The target is arsenate reductase from Nocardioides.

Target sequence: MDQSASGDAPGTGLAWADVEACTLPTADRPLRVAEFDDLFTTSLRSIDQPSDTYAHLVLTGDIELAHRARRLVEAEMACCSFFTFTISEPQPGNVSLDIDVLPAHAGVLTGLLDHARAVLAAAS

Starting nanobody, numbered sequentially along the chain: QVQLVESGGGLVRTGGSLRLSCAASGSTLGIHFMKWYRQAPGLQREWIATIFVDGRTYYASSVEGRFTGSRENEETVYLYLNNLEPEDTAVYYCEVGFAGSVYTYWGQGTQVTVSS

Backbone model:
Amino acid sequence: MDQSASGDAPGTGLAWADVEACTLPTADRPLRVAEFDDLFTTSLRSIDQPSDTYAHLVLTGDIELAHRARRLVEAEMACCSFFTFTISEPQPGNVSLDIDVLPAHAGVLTGLLDHARAVLAAAS
Amino acid sequence: QVQLVESGGGLVRTGGSLRLSCAASGSTLGIHFMKWYRQAPGLQREWIATIFVDGRTYYASSVEGRFTGSRENEETVYLYLNNLEPEDTAVYYCEVGFAGSVYTYWGQGTQVTVSS
């Protein structure tokens, strides 16, 4: 019972982690955060970001991982995303996710990858 | 039906160089990217480079500075492997992706062997 009314503490959740279905993207909320968070938490293994507009992510999981990832990224791109996503499956259960944005949207890629890096760091 | 053919592999000494090529054919869709991967014995396939149809080229950090990708035309890309080391010994694979599709296609690979 030690709650203060209207705590002054900054938000304890992710600033861009609003649980939205498809909405108009903004610099703060570029995608379906909860669904990507679930994918990253369960499957993300590494991030390689050679530029501020392109990243290559490696995911591992079960044999259905590529199918689930494709469905998620297709839904995101069909709705209202600044991202171009591409799913590669070099081997069953080993999935590459490429993320590409126009230069004007480098900030939204940065936001996504800061979250992905945090998830990756917490899992190690 | 889509076909990818890699070529240019071979045996080379440490410090040597090779040029790999990948040619795609048989699609009615426009190419979006071509990528290079490699697989050393007993390891998983490792991404090396992405070459987009507009010429943008990106590299895995493990090979940046030694490997250079380029596009000759829409259907053909190269990978220049420089300063090769025994750890670069692998089968090198090409992958192609097409505009409007989330599915990709793979070649059968070309062997690169770097002797010490």

All structures and binding effects here are computed rather than measured, so they may be mistaken.

Q: What do K35E and F52V do to the nanobody?

A: Predicted binding is much weaker, and no reliable complex emerges. The binder's K35 had a salt bridge to target D98 and a hydrogen bond to S88, while its F52 lay against target Y54 and D100. Glutamate would probably repel D98, and valine offers less surface than the ring.

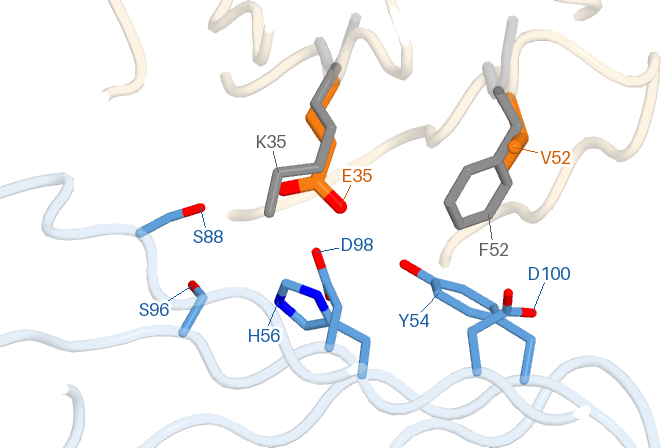
K35E and F52V overlaid on the earlier pose, with old side chains gray, new ones orange and target residues, including Y54, D98 and D100, blue. Each close-up shows one of several predicted models, with close polar atoms joined by dashes; the discussion ignores those that don't recur across predictions.

Q: How do F33Y, Y58D and E95Y fare?

A: They greatly weaken predicted binding, leaving the pose uncertain. Binder F33 rested on target T86, and binder E95 hydrogen-bonded to target S88. Y58D swaps a ring covering the target's P50, S51 and Y54 for a short acid, a plausible cost.

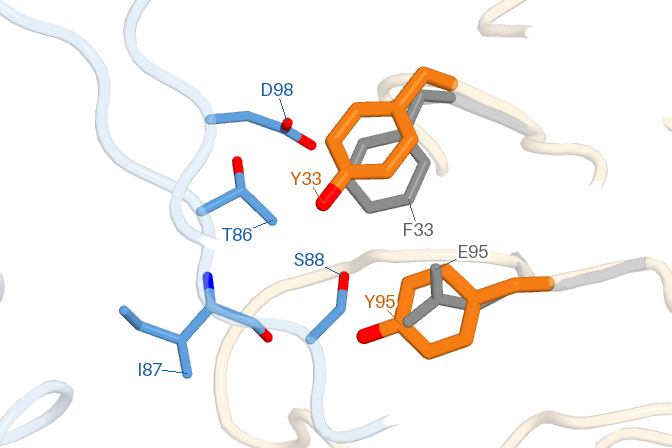
F33Y and E95Y overlaid on the earlier pose near target T86 and S88.

Q: What about F33T, K35H and Y58M?

A: Predicted binding is far weaker, with no dependable pose. Both rings are gone, and histidine, shorter than lysine and mostly neutral, is unlikely to preserve the salt bridge to target D98.

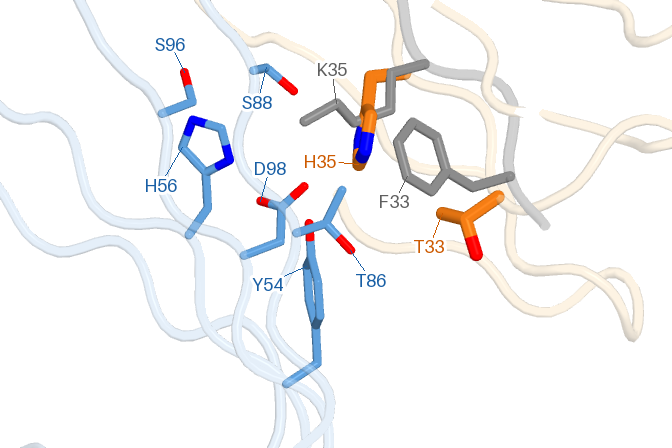
K35H and F33T overlaid on the earlier pose near target T86, S88 and D98.

Q: What happens with E95L and A99K, both in CDR3?

A: Predicted binding is stronger, and this becomes the current lead. Leucine gives up the hydrogen bond to target S88 and only grazes it, while the binder's K99 finds no lasting partner. Binder H32 and T104 gain hydrogen bonds to target D100 and the I87 backbone, though other contacts loosen. Removing an acid and adding a base may suit this acidic target.

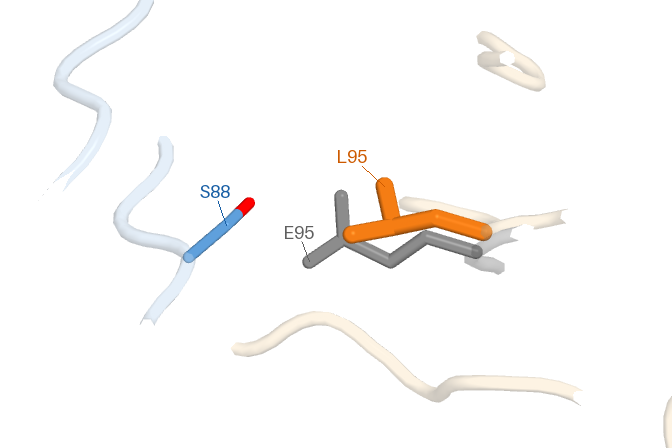
E95L beside target S88.

Q: On that lead, what do F33N, Y59R and S101G do?

A: The trio strengthens predicted binding and is carried forward. In CDR1, N33 hydrogen-bonds to target T86, where phenylalanine lay against T86 and D98. In CDR3, G101 bonds backbone to backbone with target I87, perhaps because glycine lets the loop settle along that strand. Binder position 59 has no steady contact either way, and no mutation can be credited alone.

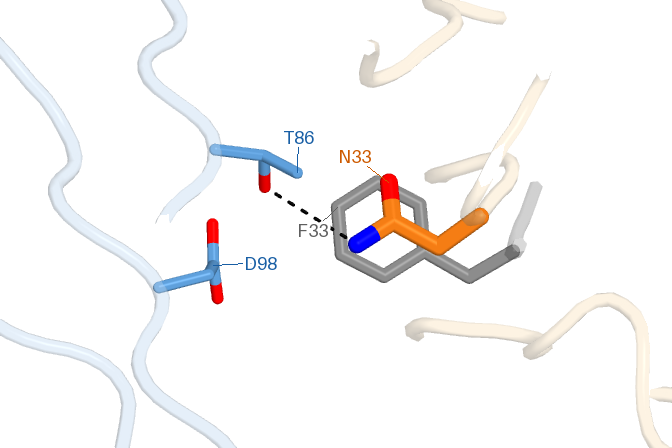
F33N with target T86 and D98.

Q: What comes of K35E, R56S and G101A?

A: Predicted binding is much weaker, and the model cannot place the nanobody reliably. Binder K35 and R56 paired with target D98 and D100, so both positive partners disappear. Alanine may also hinder the backbone's approach to target I87.

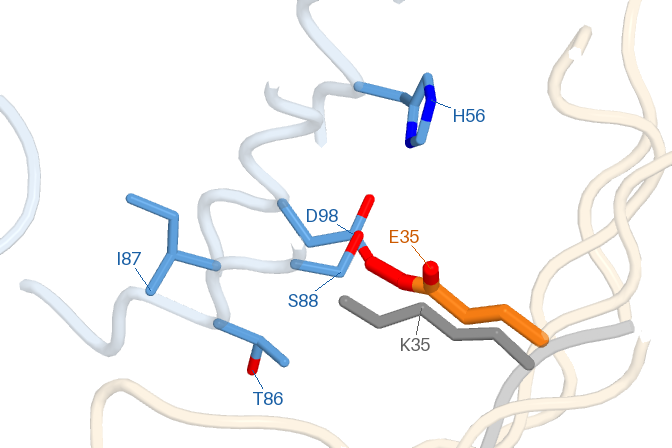
K35E near target T86, S88 and D98.

Q: How does G101S work alongside T104G?

A: The pair makes predicted binding far weaker, with no trustworthy pose. Binder G101 bonded to the target's I87 backbone, while binder T104 only brushed E89. Earlier designs docked with serine at 101, so altered CDR3 shape from the combination is one possible reading.

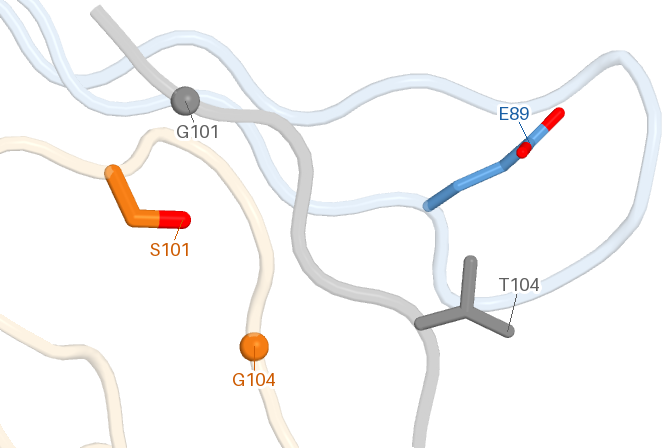
G101S and T104G with target E89.

Q: What is the effect of N33K and Y58F?

A: Predicted binding drops sharply. Binder F58 still covers target P50, S51 and Y54, and binder K33 keeps the bond to T86 while adding a salt bridge to D98. The neighboring H32 and K35 lose their contacts with target T86, so the long lysine may crowd them despite its attractive charge.

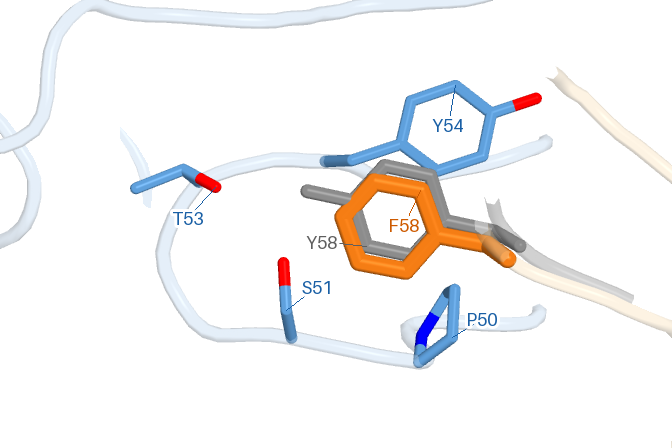
Y58F against target P50, S51 and Y54.

Q: Where do F52N and G97I take the design?

A: To much weaker predicted binding. Binder N52 trades ring contact with target Y54 and D100 for a hydrogen bond to D100. Binder I97 now presses on target T86, while H32 and N33 in CDR1 lose their hold on it, suggesting competition for space.

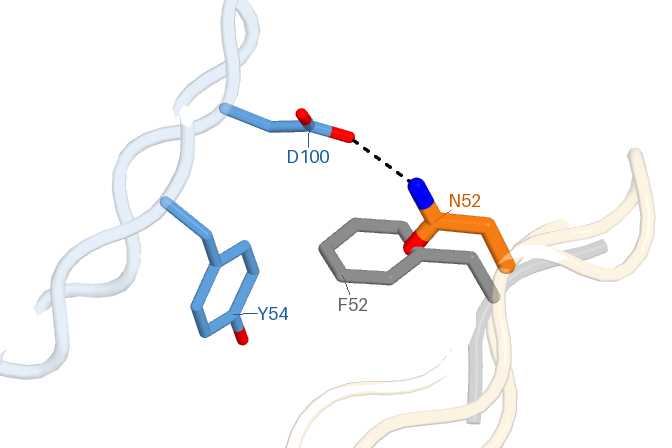
F52N with target Y54 and D100.

Q: What do K35D and G97F bring?

A: Far weaker predicted binding and an unresolved pose. Aspartate puts a like charge where lysine paired with target D98, and phenylalanine adds bulk where glycine only skimmed target T86. Either could be responsible.

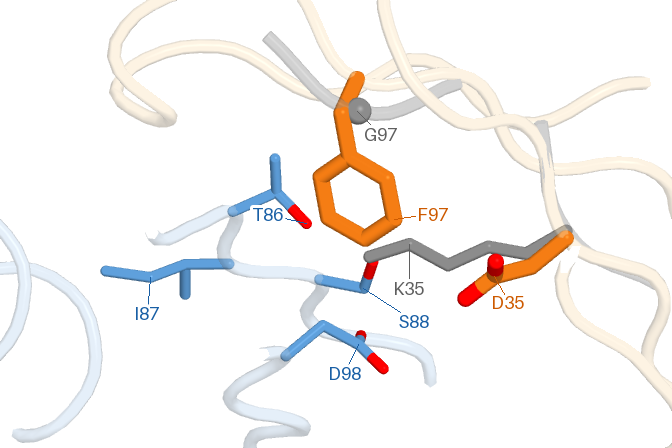
K35D and G97F overlaid on the earlier pose near target T86 and D98.

Q: What follows from H32I, F52I and G100F?

A: Predicted binding is about the same, and the current lead stays. Binder I32 only brushes target T84 and T86, and I52 only brushes Y54 and D100. Binder F100 gives up glycine's backbone bond to target F85 and leans on E74 in the helix, as CDR3 also loses backbone bonds to I87. New contacts, including binder R56 with the target's V101 backbone, may offset the losses.

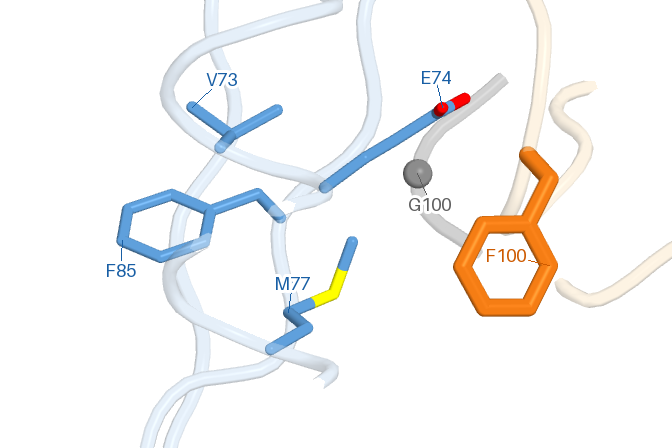
G100F near target V73, E74, M77 and F85.

Q: How do R56F and Y103A perform?

A: Predicted binding is much weaker, with no convincing complex. Phenylalanine cannot replace arginine's salt bridge to target D100. Binder Y103 reached target I87 and E89 through its backbone, so alanine's effect is harder to read.

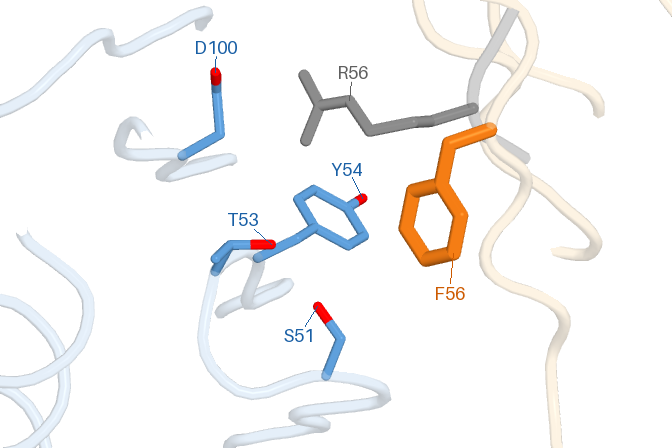
R56F overlaid on the earlier pose near target Y54 and D100.

Q: And R56F paired with G101F?

A: This also leaves predicted binding far weaker and the pose in doubt. Target D100 again loses its charged partner, and a ring at binder position 101 may obstruct pairing with target I87.

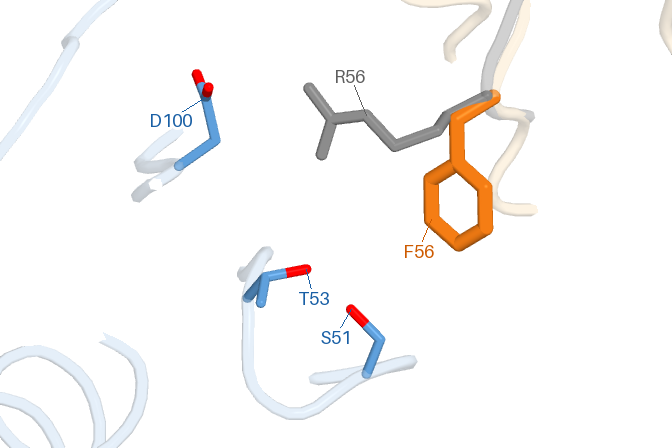
R56F overlaid on the earlier pose near target S51, T53 and D100.

Q: What changes with Y58F, L95M and Y103H?

A: Predicted binding is essentially unchanged, so the current lead holds. Binder F58 keeps tyrosine's contacts, M95 sits more fully against target S88, and H103 retains the backbone bonds to target I87 and E89. The hydroxyl at 58 seems dispensable, making N33K the likelier cause of the earlier drop.

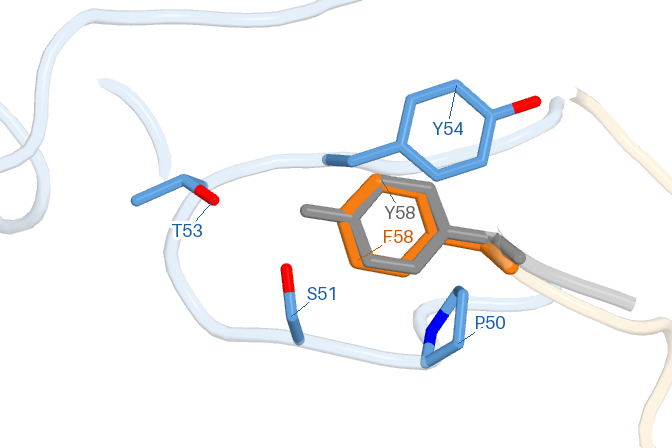
Y58F with target P50, S51, T53 and Y54.

Q: What do H32S and T50V do?

A: They weaken predicted binding greatly. Binder S32 loses histidine's contacts with target T84, T86 and D100, and nearby N33, K99 and G100 also let go of that target strand. Binder V50 still touches target Y54 but lacks threonine's hydroxyl to bond with it. Since a variant with isoleucine at 32 held level, histidine itself is probably not essential.

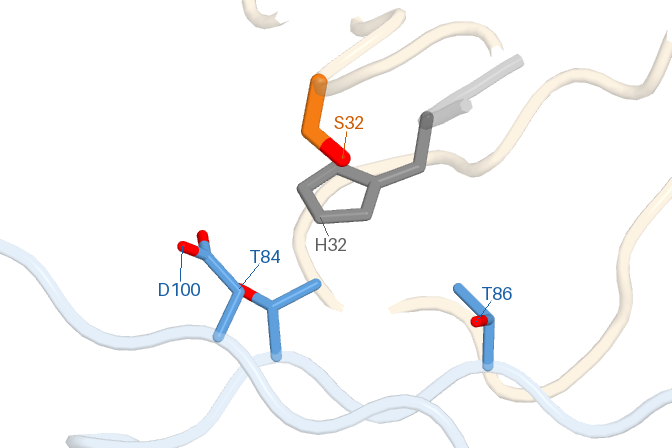
H32S with target T84, T86 and D100.

Q: How about K35L and G97E?

A: Predicted binding is far weaker, and no clear pose forms. Leucine cannot make lysine's salt bridge to target D98 or its hydrogen bonds to T86 and S88. Glutamate adds bulk and negative charge near target T86, probably unwelcome on this acidic face.

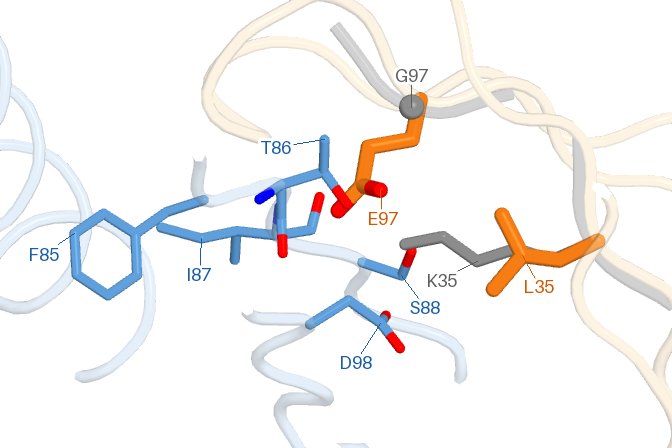
K35L and G97E overlaid on the earlier pose near target T86, S88 and D98.

Q: What results from Y103D and T104N?

A: Stronger predicted binding makes this the current lead. Binder D103 loses the backbone bonds to target I87 and E89, and N104 only skims target S88 and E89. Binder S61 gains a hydrogen bond to target D48, but that also appeared in variants that did not improve. The contacts do not explain this gain.

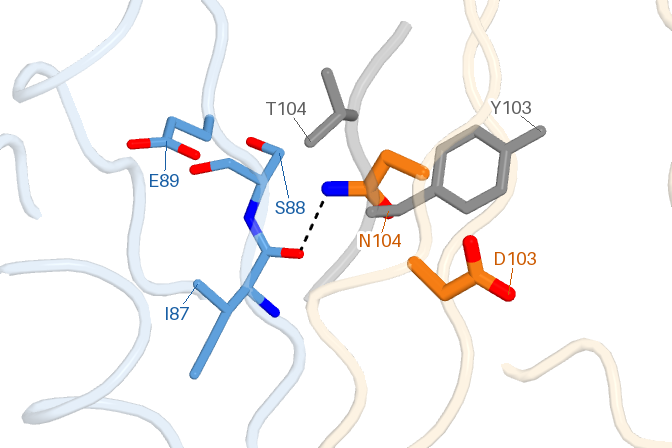
Y103D and T104N beside target I87, S88 and E89.

Q: What do F52E, R56Y and F98P do to that design?

A: Predicted binding is weaker, so they are not kept. Binder E52 brings a like charge close to target D100, Y56 loses the salt bridge to it, and P98 only grazes target T86. Binder K99 now pairs with D100, perhaps softening the cost, while H32 loses its target contacts.

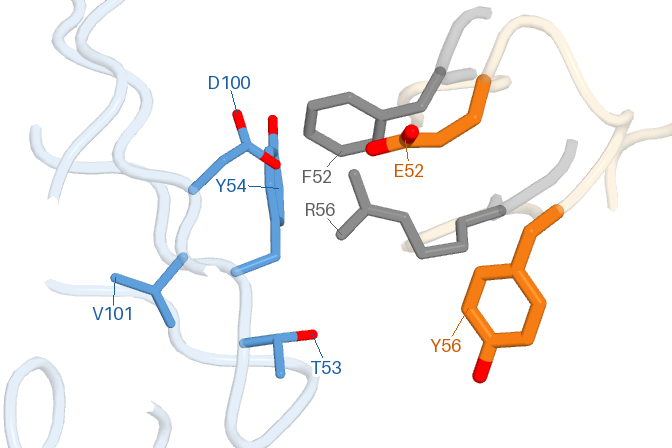
F52E and R56Y near target Y54 and D100.

Q: How do Y58S and G97Y turn out?

A: Predicted binding is much weaker, without a credible pose. Serine is probably too small to cover target P50, S51 and Y54, and tyrosine may crowd the space beside target T86.

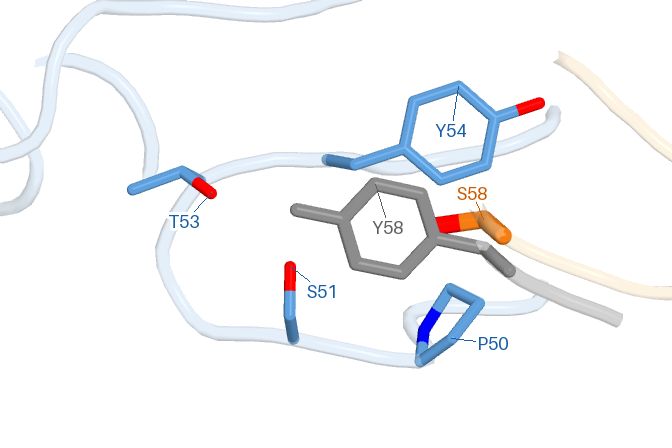
Y58S overlaid on the earlier pose near target P50, S51 and Y54.

The best design overall carries E95L, A99K, F33N, Y59R, S101G, Y103D and T104N. Its modelled interface is confident, and its predicted binding is far stronger than the starting nanobody's.

Final sequence: QVQLVESGGGLVRTGGSLRLSCAASGSTLGIHNMKWYRQAPGLQREWIATIFVDGRTYRASSVEGRFTGSRENEETVYLYLNNLEPEDTAVYYCLVGFKGGVDNYWGQGTQVTVSS

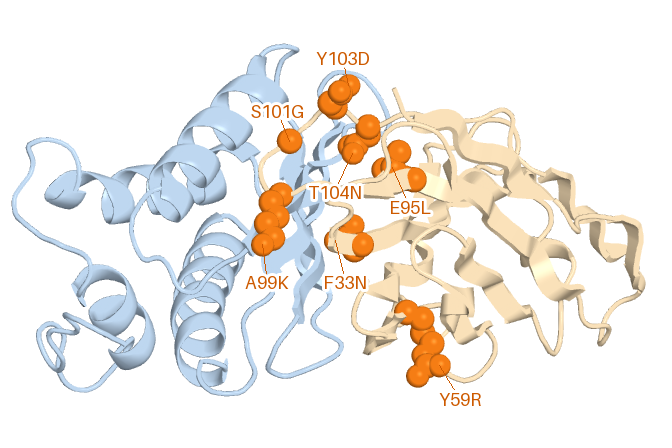
The final complex, with the target pale blue, the binder pale orange and side chains that differ from the start as orange spheres.

So what does this target want? Mutations came in groups, so each lesson is an inference. The predictions favor positive partners for the target's acidic strand: binder K35 for D98 and R56 for D100. Every variant replacing either fared worse. They also favor an aromatic ring at binder 58, tyrosine or phenylalanine, over target P50, S51 and Y54, with binder W47, T50 and a sizeable hydrophobic residue at 52 surrounding that same Y54.

Around target T86, the favored arrangement is a compact polar N33, a medium-sized residue at binder 32 and glycine at 97. Binder G100 and G101 pair with the backbone of target F85 and I87, while V102 nestles against A66, R70 and I87. Leucine or methionine suits binder 95, and the framework's Y37, R45 and W106 surround target P90.

The predictions argue against acids facing target D98 or D100, a long lysine at binder 33, added bulk at 97 or 101, and removing the ring at 58.